The starting design is a 71-residue helical minibinder that sits against the strands and loops of its target, a Clostridial hydrophobic W protein from Pseudonocardiaceae, possibly just one domain of it. The structures here are all predictions, and every effect on binding is computed from them rather than measured.

Target sequence: MKLRKRMLAGMLAALPLIATPAVATAETTEAAVQANLDRLAAERAAVSPAAVRVCYAVHVADSGWLPGVCDGEEAGIPWQGKQIEAIRIAVAGTSGGVGVCYAPHLQDIGWVGESCNDNLAGTTGQSRRLEALRIRGLGTRLCYTAMGQGYEYQNVRCQNEEVGTVGQGRYMSGILIWVA

Starting binder: MKFLSFQGLSEDEANLAVEAIRLFPPPEEGGLSKEEVIAALEELKENATEDEQELVEEIIEIVEEWFEENQ

Structure prediction before any mutation:
Amino acid sequence: MKLRKRMLAGMLAALPLIATPAVATAETTEAAVQANLDRLAAERAAVSPAAVRVCYAVHVADSGWLPGVCDGEEAGIPWQGKQIEAIRIAVAGTSGGVGVCYAPHLQDIGWVGESCNDNLAGTTGQSRRLEALRIRGLGTRLCYTAMGQGYEYQNVRCQNEEVGTVGQGRYMSGILIWVA
Amino acid sequence: MKFLSFQGLSEDEANLAVEAIRLFPPPEEGGLSKEEVIAALEELKENATEDEQELVEEIIEIVEEWFEENQ
């Protein structure tokens, strides 16, 4: 079934009658973001229950939380120079052996301790850059890349290797994460 | 909108996909035209192994669909 074709047809039918700009902030509370990301990851895993899935959402300056993405999809608004301020990462695999932990490097603070399993890493509403990140899968191998202020997507990093920049005052603006 | 999944890629294929992403310019900031982006991707494909060329061909199709939808 072509989901793209159905979505387009549905939107066209709605636009002439009652189309309003989507309420861009309808899912902006931290609890709602966490629940939505956990739900997204569980849905992706249910389609392929033998495979581990990774999903993530970023908080972007002046935009708030963006919708979650998964499995190598781009998070952020990298081509508009918008800084990422926080991230949440979830893995789906309902055996007791999978998880994810990640540590951010933040403007004016430096490295902060790990957040795990869809917990917040970084800050929101404080205009504080996320500058670098380390991500490690538990019971799964995660790889990732990022781009940001003054640099393109870096070569692939995996399992607690640093992505982004440190000590340069540069924000991260785009990130991809996937299961290797 | 569909992205090429990185799942199932070898490490070499994943780095190639990253190289392709680096060649995709920001359209609003004086970015490359569709023709320039496709030309850069075709050059990347010509320098790739046979298996990697299939990956680049998929990326080219995604880029072409994106330009078609955003004209």
């Amino acid at each position: 079934m072509k989901l793209r074709k159905r979505m387009l047809a549905g939107m066209l039918a709605a636009l002439p009658l009652i189309a309003t700009p989507a309420v861009a902030t309808a899912e902006t509370t931290e609890a709602a973001v966490q629940a939505n990301l956990d739900r997204l990851a569980a849905e992706r895993a249910a389609v392929s229950p033998a495979a581990v899935r990774v999903c993530y959402a970023v908080h972007v300056a002046d935009s708030g939380w963006l919708p979650g993405v998964c499995d190598g999809e781009e998070a952020g608004i990298p081509w508009q120079g918008k800084q990422i301020e926080a991230i949440r990462i979830a893995v789906a695999g309902t055996s007791g052996g999978v998880g994810v932990c990640y540590a951010p490097h933040l403007q004016d603070i430096g490295w902060v301790g790990e957040s795990c399993n869809d917990n917040l890493a970084g800050t929101t509403g404080q205009s504080r850059r996320l500058e670098a990140l380390r991500i490690r899968g538990l019971g799964t191998r995660l790889c990732y890349t990022a781009m940001g202020q003054g640099y393109e997507y870096q070569n692939v990093r995996c399992q607690n290797e640093e992505v982004g920049t440190v000590g340069q005052g540069r924000y991260m603006s785009g990130i991809l994460i996937w299961v290797a | 909108m569909k992205f090429l999944s990185f799942q199932g890629l070898s490490e070499d294929e994943a780095n190639l996909a990253v190289e392709a992403i680096r060649l995709f310019p920001p359209p609003e900031e004086g970015g490359l035209s569709k023709e320039e982006v496709i030309a850069a991707l075709e050059e990347l494909k010509e320098n790739a192994t046979e298996d990697e060329q299939e990956l680049v061909e998929e990326i080219i199709e995604i880029v072409e669909e994106w330009f078609e939808e955003n004209q």

The binder's first helix supplies much of the contact. Its A14 rests on target W178, V18 on target T145 and Y153, and I21 on the same tyrosine, while N15 and R22 hydrogen-bond to the target loop running from Y153 to V156. Ahead of the helix, binder F6 lies against target G72, L176 and W178, and Q7 hydrogen-bonds to target R53 and the V52 backbone. Beyond it, binder P26 meets target W79. Each mutation is made in the incumbent, the best design so far, and judged against it.

The first trial combines Q7A, E11D and N15Q, and predicted affinity improves. In a shifted pose, the alanine gives up the hydrogen bonds of Q7 and only grazes target R53 and D71. Binder D11 forms a salt bridge with target R141, which the longer glutamate hardly touched. Q15 keeps the asparagine's contacts with target V156 and adds packing and a hydrogen bond to N155, while binder L55 finds target L3. The new polar pairings plausibly outweigh the lost ones, though no single mutation can take the credit. All three go forward in the new incumbent.

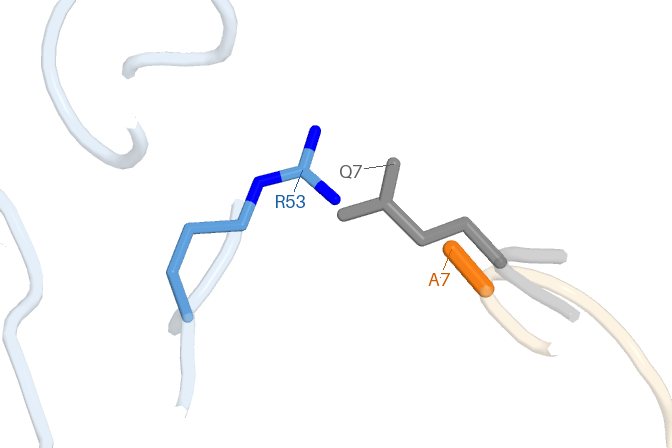
Q7A near target R53, with the old binder laid onto the new pose; in the close-ups, old side chains are gray, new ones orange and target residues blue. Dashes in these pictures mark polar contacts in a single prediction; a bond that most other predictions lack is treated as absent in the text.

What L55W produces, in the binder's third helix, is weaker predicted binding. The leucine lay against L3 near the target's N-terminus, whereas the tryptophan finds no stable partner. The pose moves, and binder E58 also leaves target L3. The large ring may be awkward to accommodate, but the contacts alone don't establish the cause.

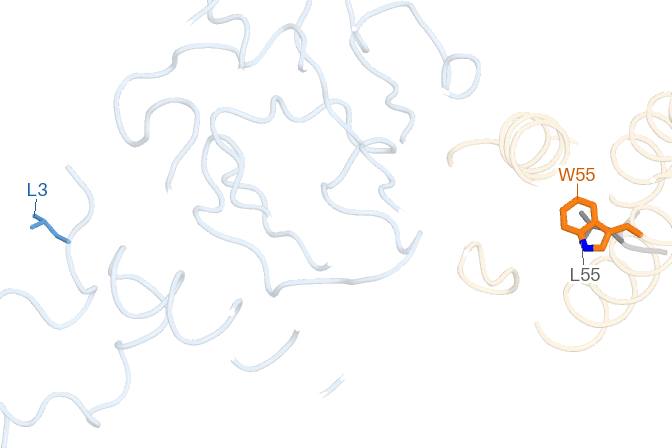
L55W with target L3.

The next trial is R22M, in the first helix, and the consequence is much weaker predicted binding. The arginine hydrogen-bonded to target N155 and the Y153 backbone; with methionine, the binder has no reliable placement at all. Methionine keeps a long, flexible chain but cannot donate those bonds, which suggests that this target loop needs the guanidinium group.

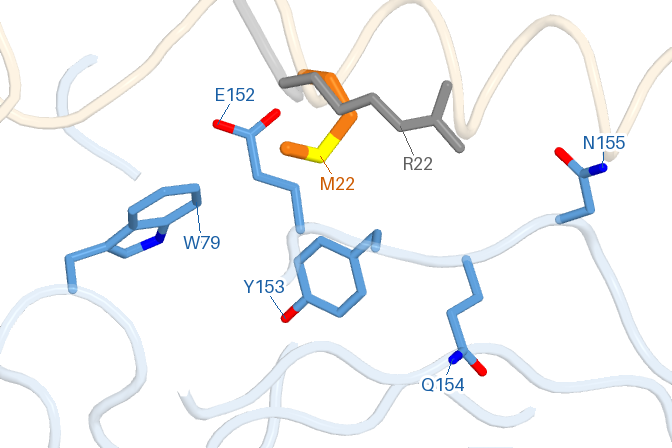
R22M with target W79 and E152 through N155.

With Q15S, modelled affinity holds about steady. The serine only brushes target V156, giving up the glutamine's hydrogen bonds and packing there and at N155. As the pose adjusts, binder A7 settles on target D71, while binder P26 and E58 lose target W79 and L3, respectively. The glutamine's bonds therefore look dispensable, at least with a small polar replacement. The incumbent keeps Q15.

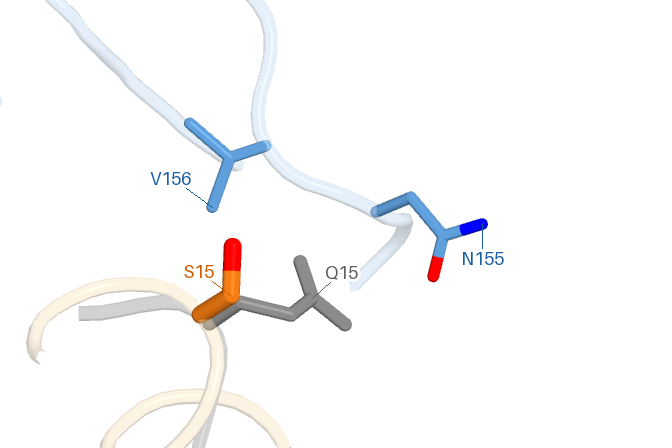
Q15S beside target N155 and V156.

I62L, in the third helix, leaves the predicted hold on the target much as it was. The isoleucine touched target M7, and the leucine has no consistent contact. Binder L55 and E58 also come away from target L3 as the pose shifts. Since L55W lost those same contacts with L3, their loss alone is unlikely to explain its penalty.

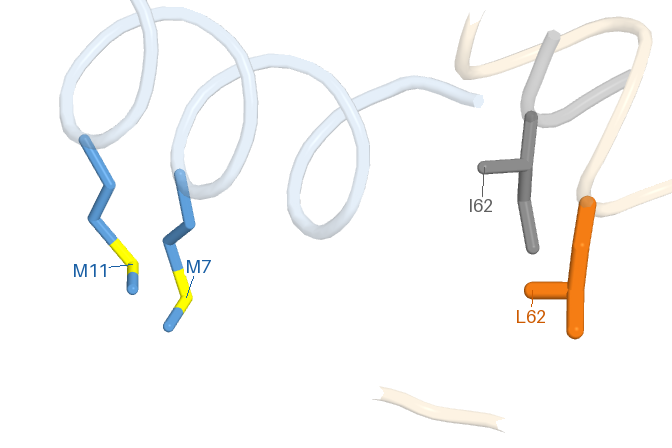
I62L with target M7 and M11.

Taken together, D11L, P26R and E28D leave predicted affinity about where it is. Binder L11 trades the salt bridge with target R141 for packing on V156. R26 lies against target W79 as the proline did, and neither acid at binder position 28 engages the target. In the altered pose, binder F3 picks up target E73, and the third helix lets go of target L3. The salt bridge seems replaceable in this combination, although gains and losses could be cancelling.

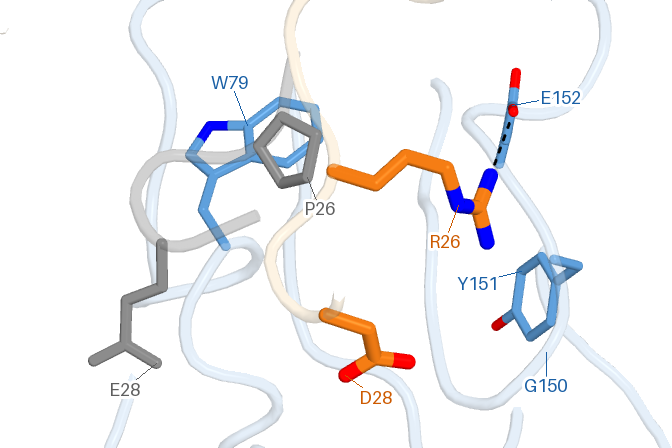
P26R and E28D with target W79, G150, Y151 and E152, the old binder laid onto the new pose.

What Q15Y, L55V and E61Q produce together is weaker computed binding. The tyrosine packs on target V156 but makes none of the glutamine's hydrogen bonds. Binder V55 loses target L3, as does E58, and position 61 stays out of contact. The binder resettles, with F3 on target E74 and both A7 and the F6 backbone engaging target D71, but F6 leaves target L176 and D11 loses its bridge to target R141. Serine managed without the hydrogen bonds, so the tyrosine's bulk is a suspect, though this trial cannot isolate it.

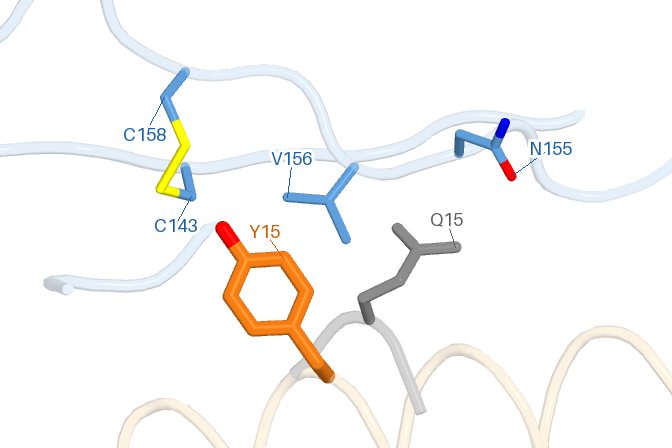
Q15Y among target C143, N155, V156 and C158.

Next come F3D and S5V in the binder's opening loop, with E65M in the third helix, and predicted binding is essentially preserved. The aspartate abandons the phenylalanine's packing on target M7, G10 and M11. The valine skims target A13, where the serine skimmed R6 and D71, and binder position 65 has no regular partner either way. The pose moves, and the contacts with target L3 disappear again. The target's N-terminal segment appears to contribute little.

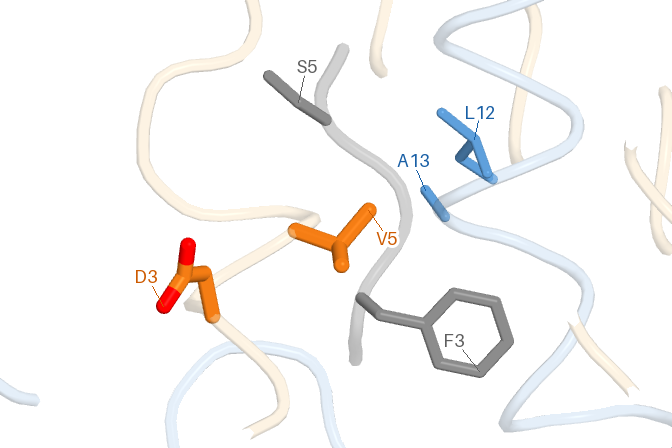
F3D and S5V with target L12 and A13, the old binder laid onto the new pose.

When the binder takes Q15L alone, its predicted affinity falls sharply. The glutamine's contacts with target N155 and V156 give way to a complex that cannot be modelled with confidence. Missing hydrogen bonds can't be the whole explanation, given the serine. More likely, this site accepts a small side chain or an amide that can pair with the loop, but resists a bulky hydrophobic group against its polar atoms. That reading also fits the tyrosine.

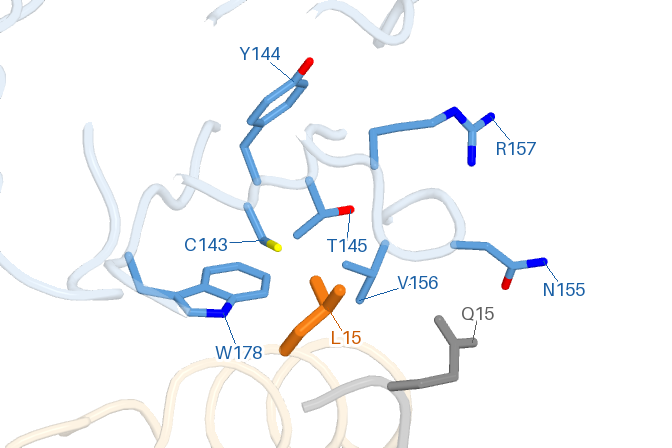
Q15L laid onto the earlier design's pose, among target C143 through T145, N155 through R157, and W178.

F3Y, R22V and L55F together leave the predicted hold far looser than the incumbent's. Binder F3 and L55 had packed on the target's N-terminal segment, and R22 had bonded to target Y153 and N155, but no dependable pose remains to compare. Losing the arginine is the likeliest cause, since R22M was so damaging by itself and valine cannot make its bonds either. The other mutations may still contribute.

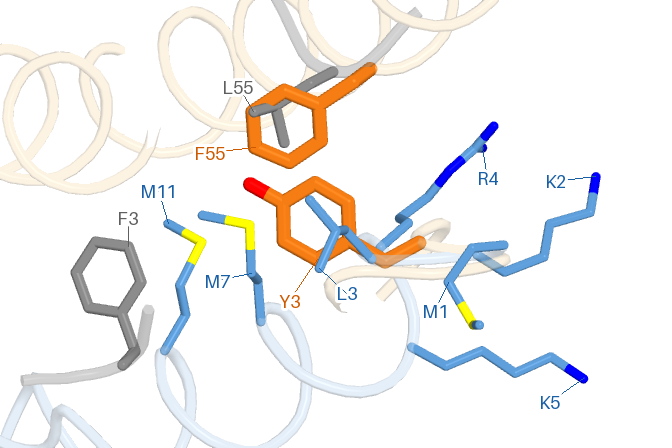
F3Y and L55F laid onto the earlier design's pose, with target M1 through K5, M7 and M11.

E58F, back in the third helix, leaves modelled affinity more or less unchanged. The glutamate packed on target L3 and hydrogen-bonded to its backbone. The phenylalanine lies on target M7 and L8 instead, and binder L55 joins it on M7 as the pose changes. An aromatic ring suits these greasy neighbours, but the exchange brings no clear benefit and is not kept.

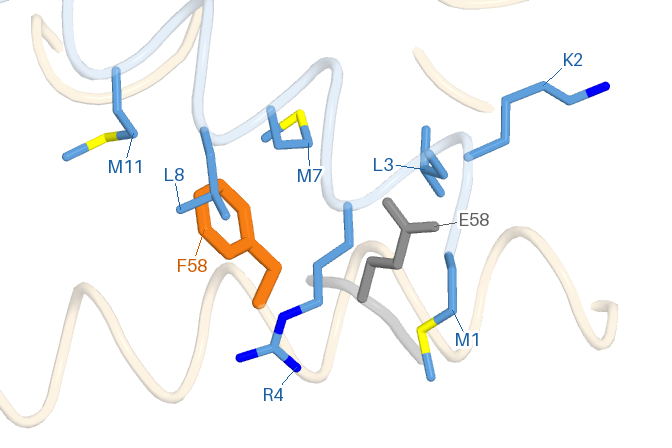
E58F with target M1 through R4, M7, L8 and M11.

What N70M produces, at the end of that helix, is practically unaltered predicted binding. Neither side chain makes lasting contact with the target, so the added hydrophobic surface buys nothing. The pose shifts, and binder L55 and E58 once more release target L3 without evident cost.

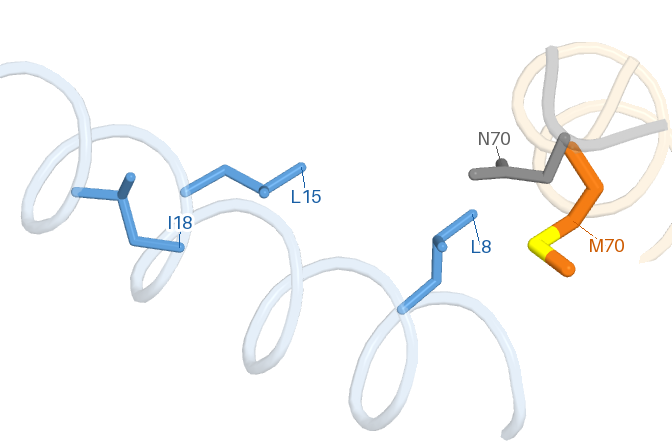
N70M with target L8, L15 and I18.

The following trial joins F3W, I21N and R22V, with greatly weakened binding as the predicted consequence. In the incumbent, F3 packs on target M7, G10 and M11, while I21 and R22 both engage target Y153. The variant has no trustworthy pose. It shares the loss of R22 with other designs that could not be placed, so it tells us little about the tryptophan or asparagine individually.

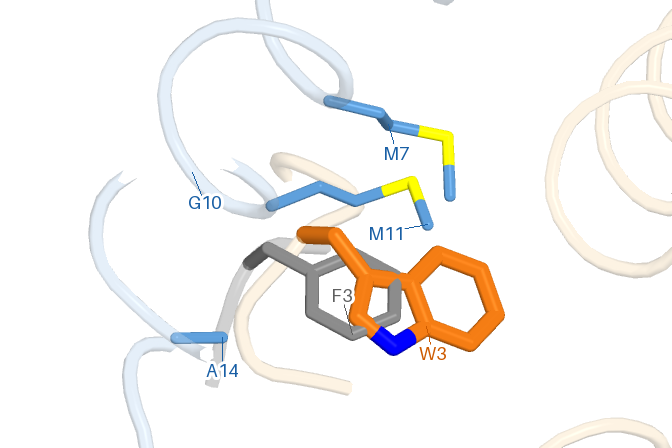
F3W laid onto the earlier design's pose, with target M7, G10, M11 and A14.

With I21R, in the first helix, predicted affinity rises. The arginine still packs on target Y153, as the isoleucine did, and also forms a salt bridge with target E74. It seems well matched to the site, offering an aliphatic stem to the ring and a positive tip to the acid. In the shifted pose, binder R22 packs on target Y153, and the F6 backbone hydrogen-bonds to that of target D71. Binder F6, P26 and L55 lose target L176, W79 and L3, respectively. This design becomes the incumbent.

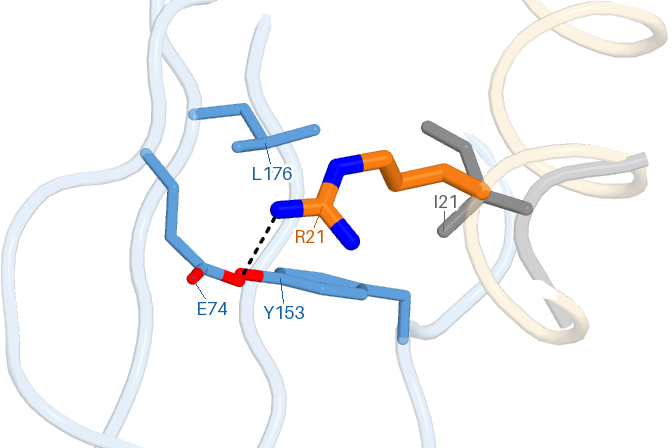
I21R with target E74, Y153 and L176.

P25V, in the loop after the first helix, tightens the predicted hold. Valine packs on target W79 just as proline did, but now binder P26 and E29 also reach that tryptophan, and R22 packs on target E152. Releasing the proline's backbone constraint may let the loop fit more closely around the indole. The mutation is carried into the incumbent.

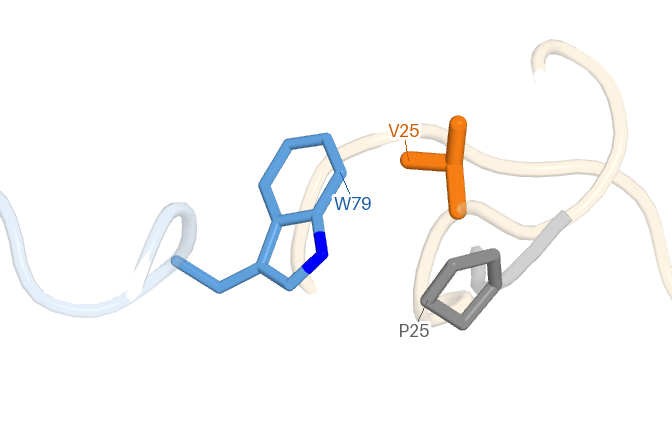
P25V against target W79, with the old binder laid onto the new pose.

E29H, further along that loop, leaves predicted affinity roughly as it stands. The histidine keeps the glutamate's packing on target W79 and adds a hydrogen bond to its backbone. Such a bond may do little more than replace one to water, and the incumbent retains E29.

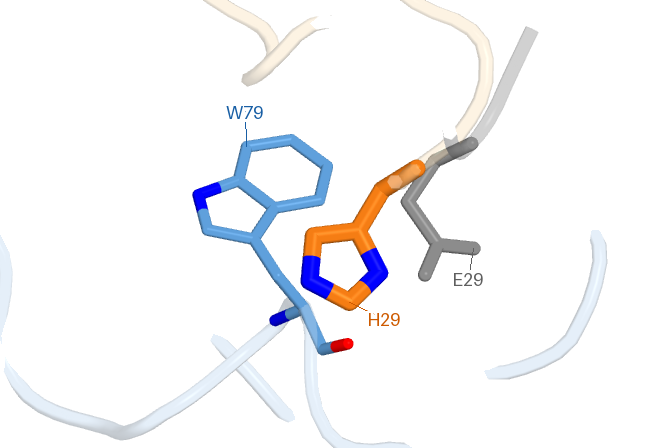
E29H beside target W79.

What A14F produces, in the first helix, is far weaker modelled binding. The alanine rested on target W178; the phenylalanine touches both W178 and A180, and the pose shifts. The extra contact does not explain the loss. Probably the helix sits so close to the tryptophan that a ring can fit only by displacing it.

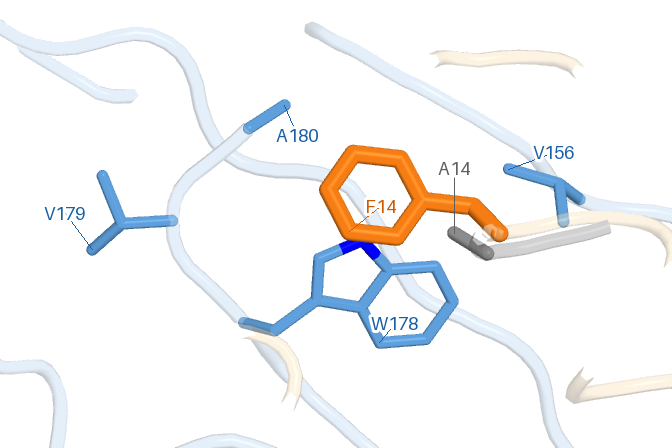
A14F among target V156, W178, V179 and A180.

The consequence of T49P, in the loop before the third helix, is essentially preserved binding in the prediction. Neither residue has a steady target contact, and the loop appears to tolerate proline. The incumbent stays.

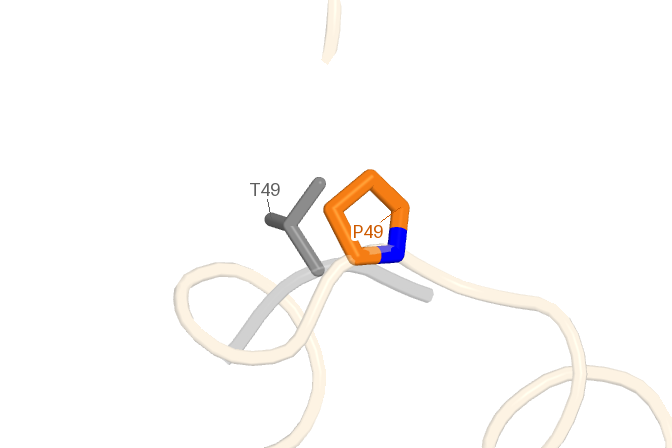
T49P, with no target residue close enough to draw.

The best design overall is the one reached with P25V, carrying Q7A, E11D, N15Q, I21R and P25V. Its interface is confidently modelled, and it is predicted to bind far better than the starting design.

Final binder: MKFLSFAGLSDDEAQLAVEARRLFVPPEEGGLSKEEVIAALEELKENATEDEQELVEEIIEIVEEWFEENQ

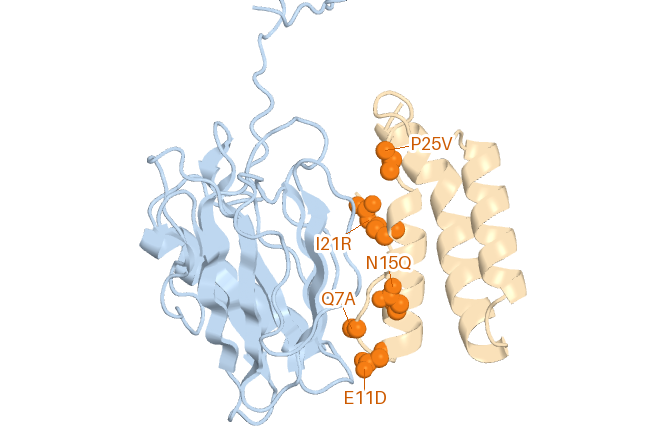
The final complex, with the target pale blue, the binder pale orange and the side chains that differ from the start as orange spheres.

For this target, the predictions favor an interface carried by the binder's first helix and its flanking loops. Binder position 22 wants arginine, which in the final model bonds to target N155 and the Y153 backbone and forms a salt bridge with E152. Arginine also suits position 21, spanning target Y153 and E74. Position 14 should stay small against target W178, and position 15 does best with glutamine or serine beside target N155 and V156. An aspartate at position 11 pairs with target R141, though it appears replaceable.

Around these, the favored design packs F6 on target G72 and W178, A7 on target D71, and V18 on target T145 and V156. Valine at position 25 is preferred to proline, joining P26 and E29 against target W79. The predictions argue against removing R22, putting a large ring at position 14 or a bulky hydrophobe at 15, and introducing tryptophan at 55. They offer little reason to pursue the target's N-terminal segment, where contacts come and go with little computed effect on binding.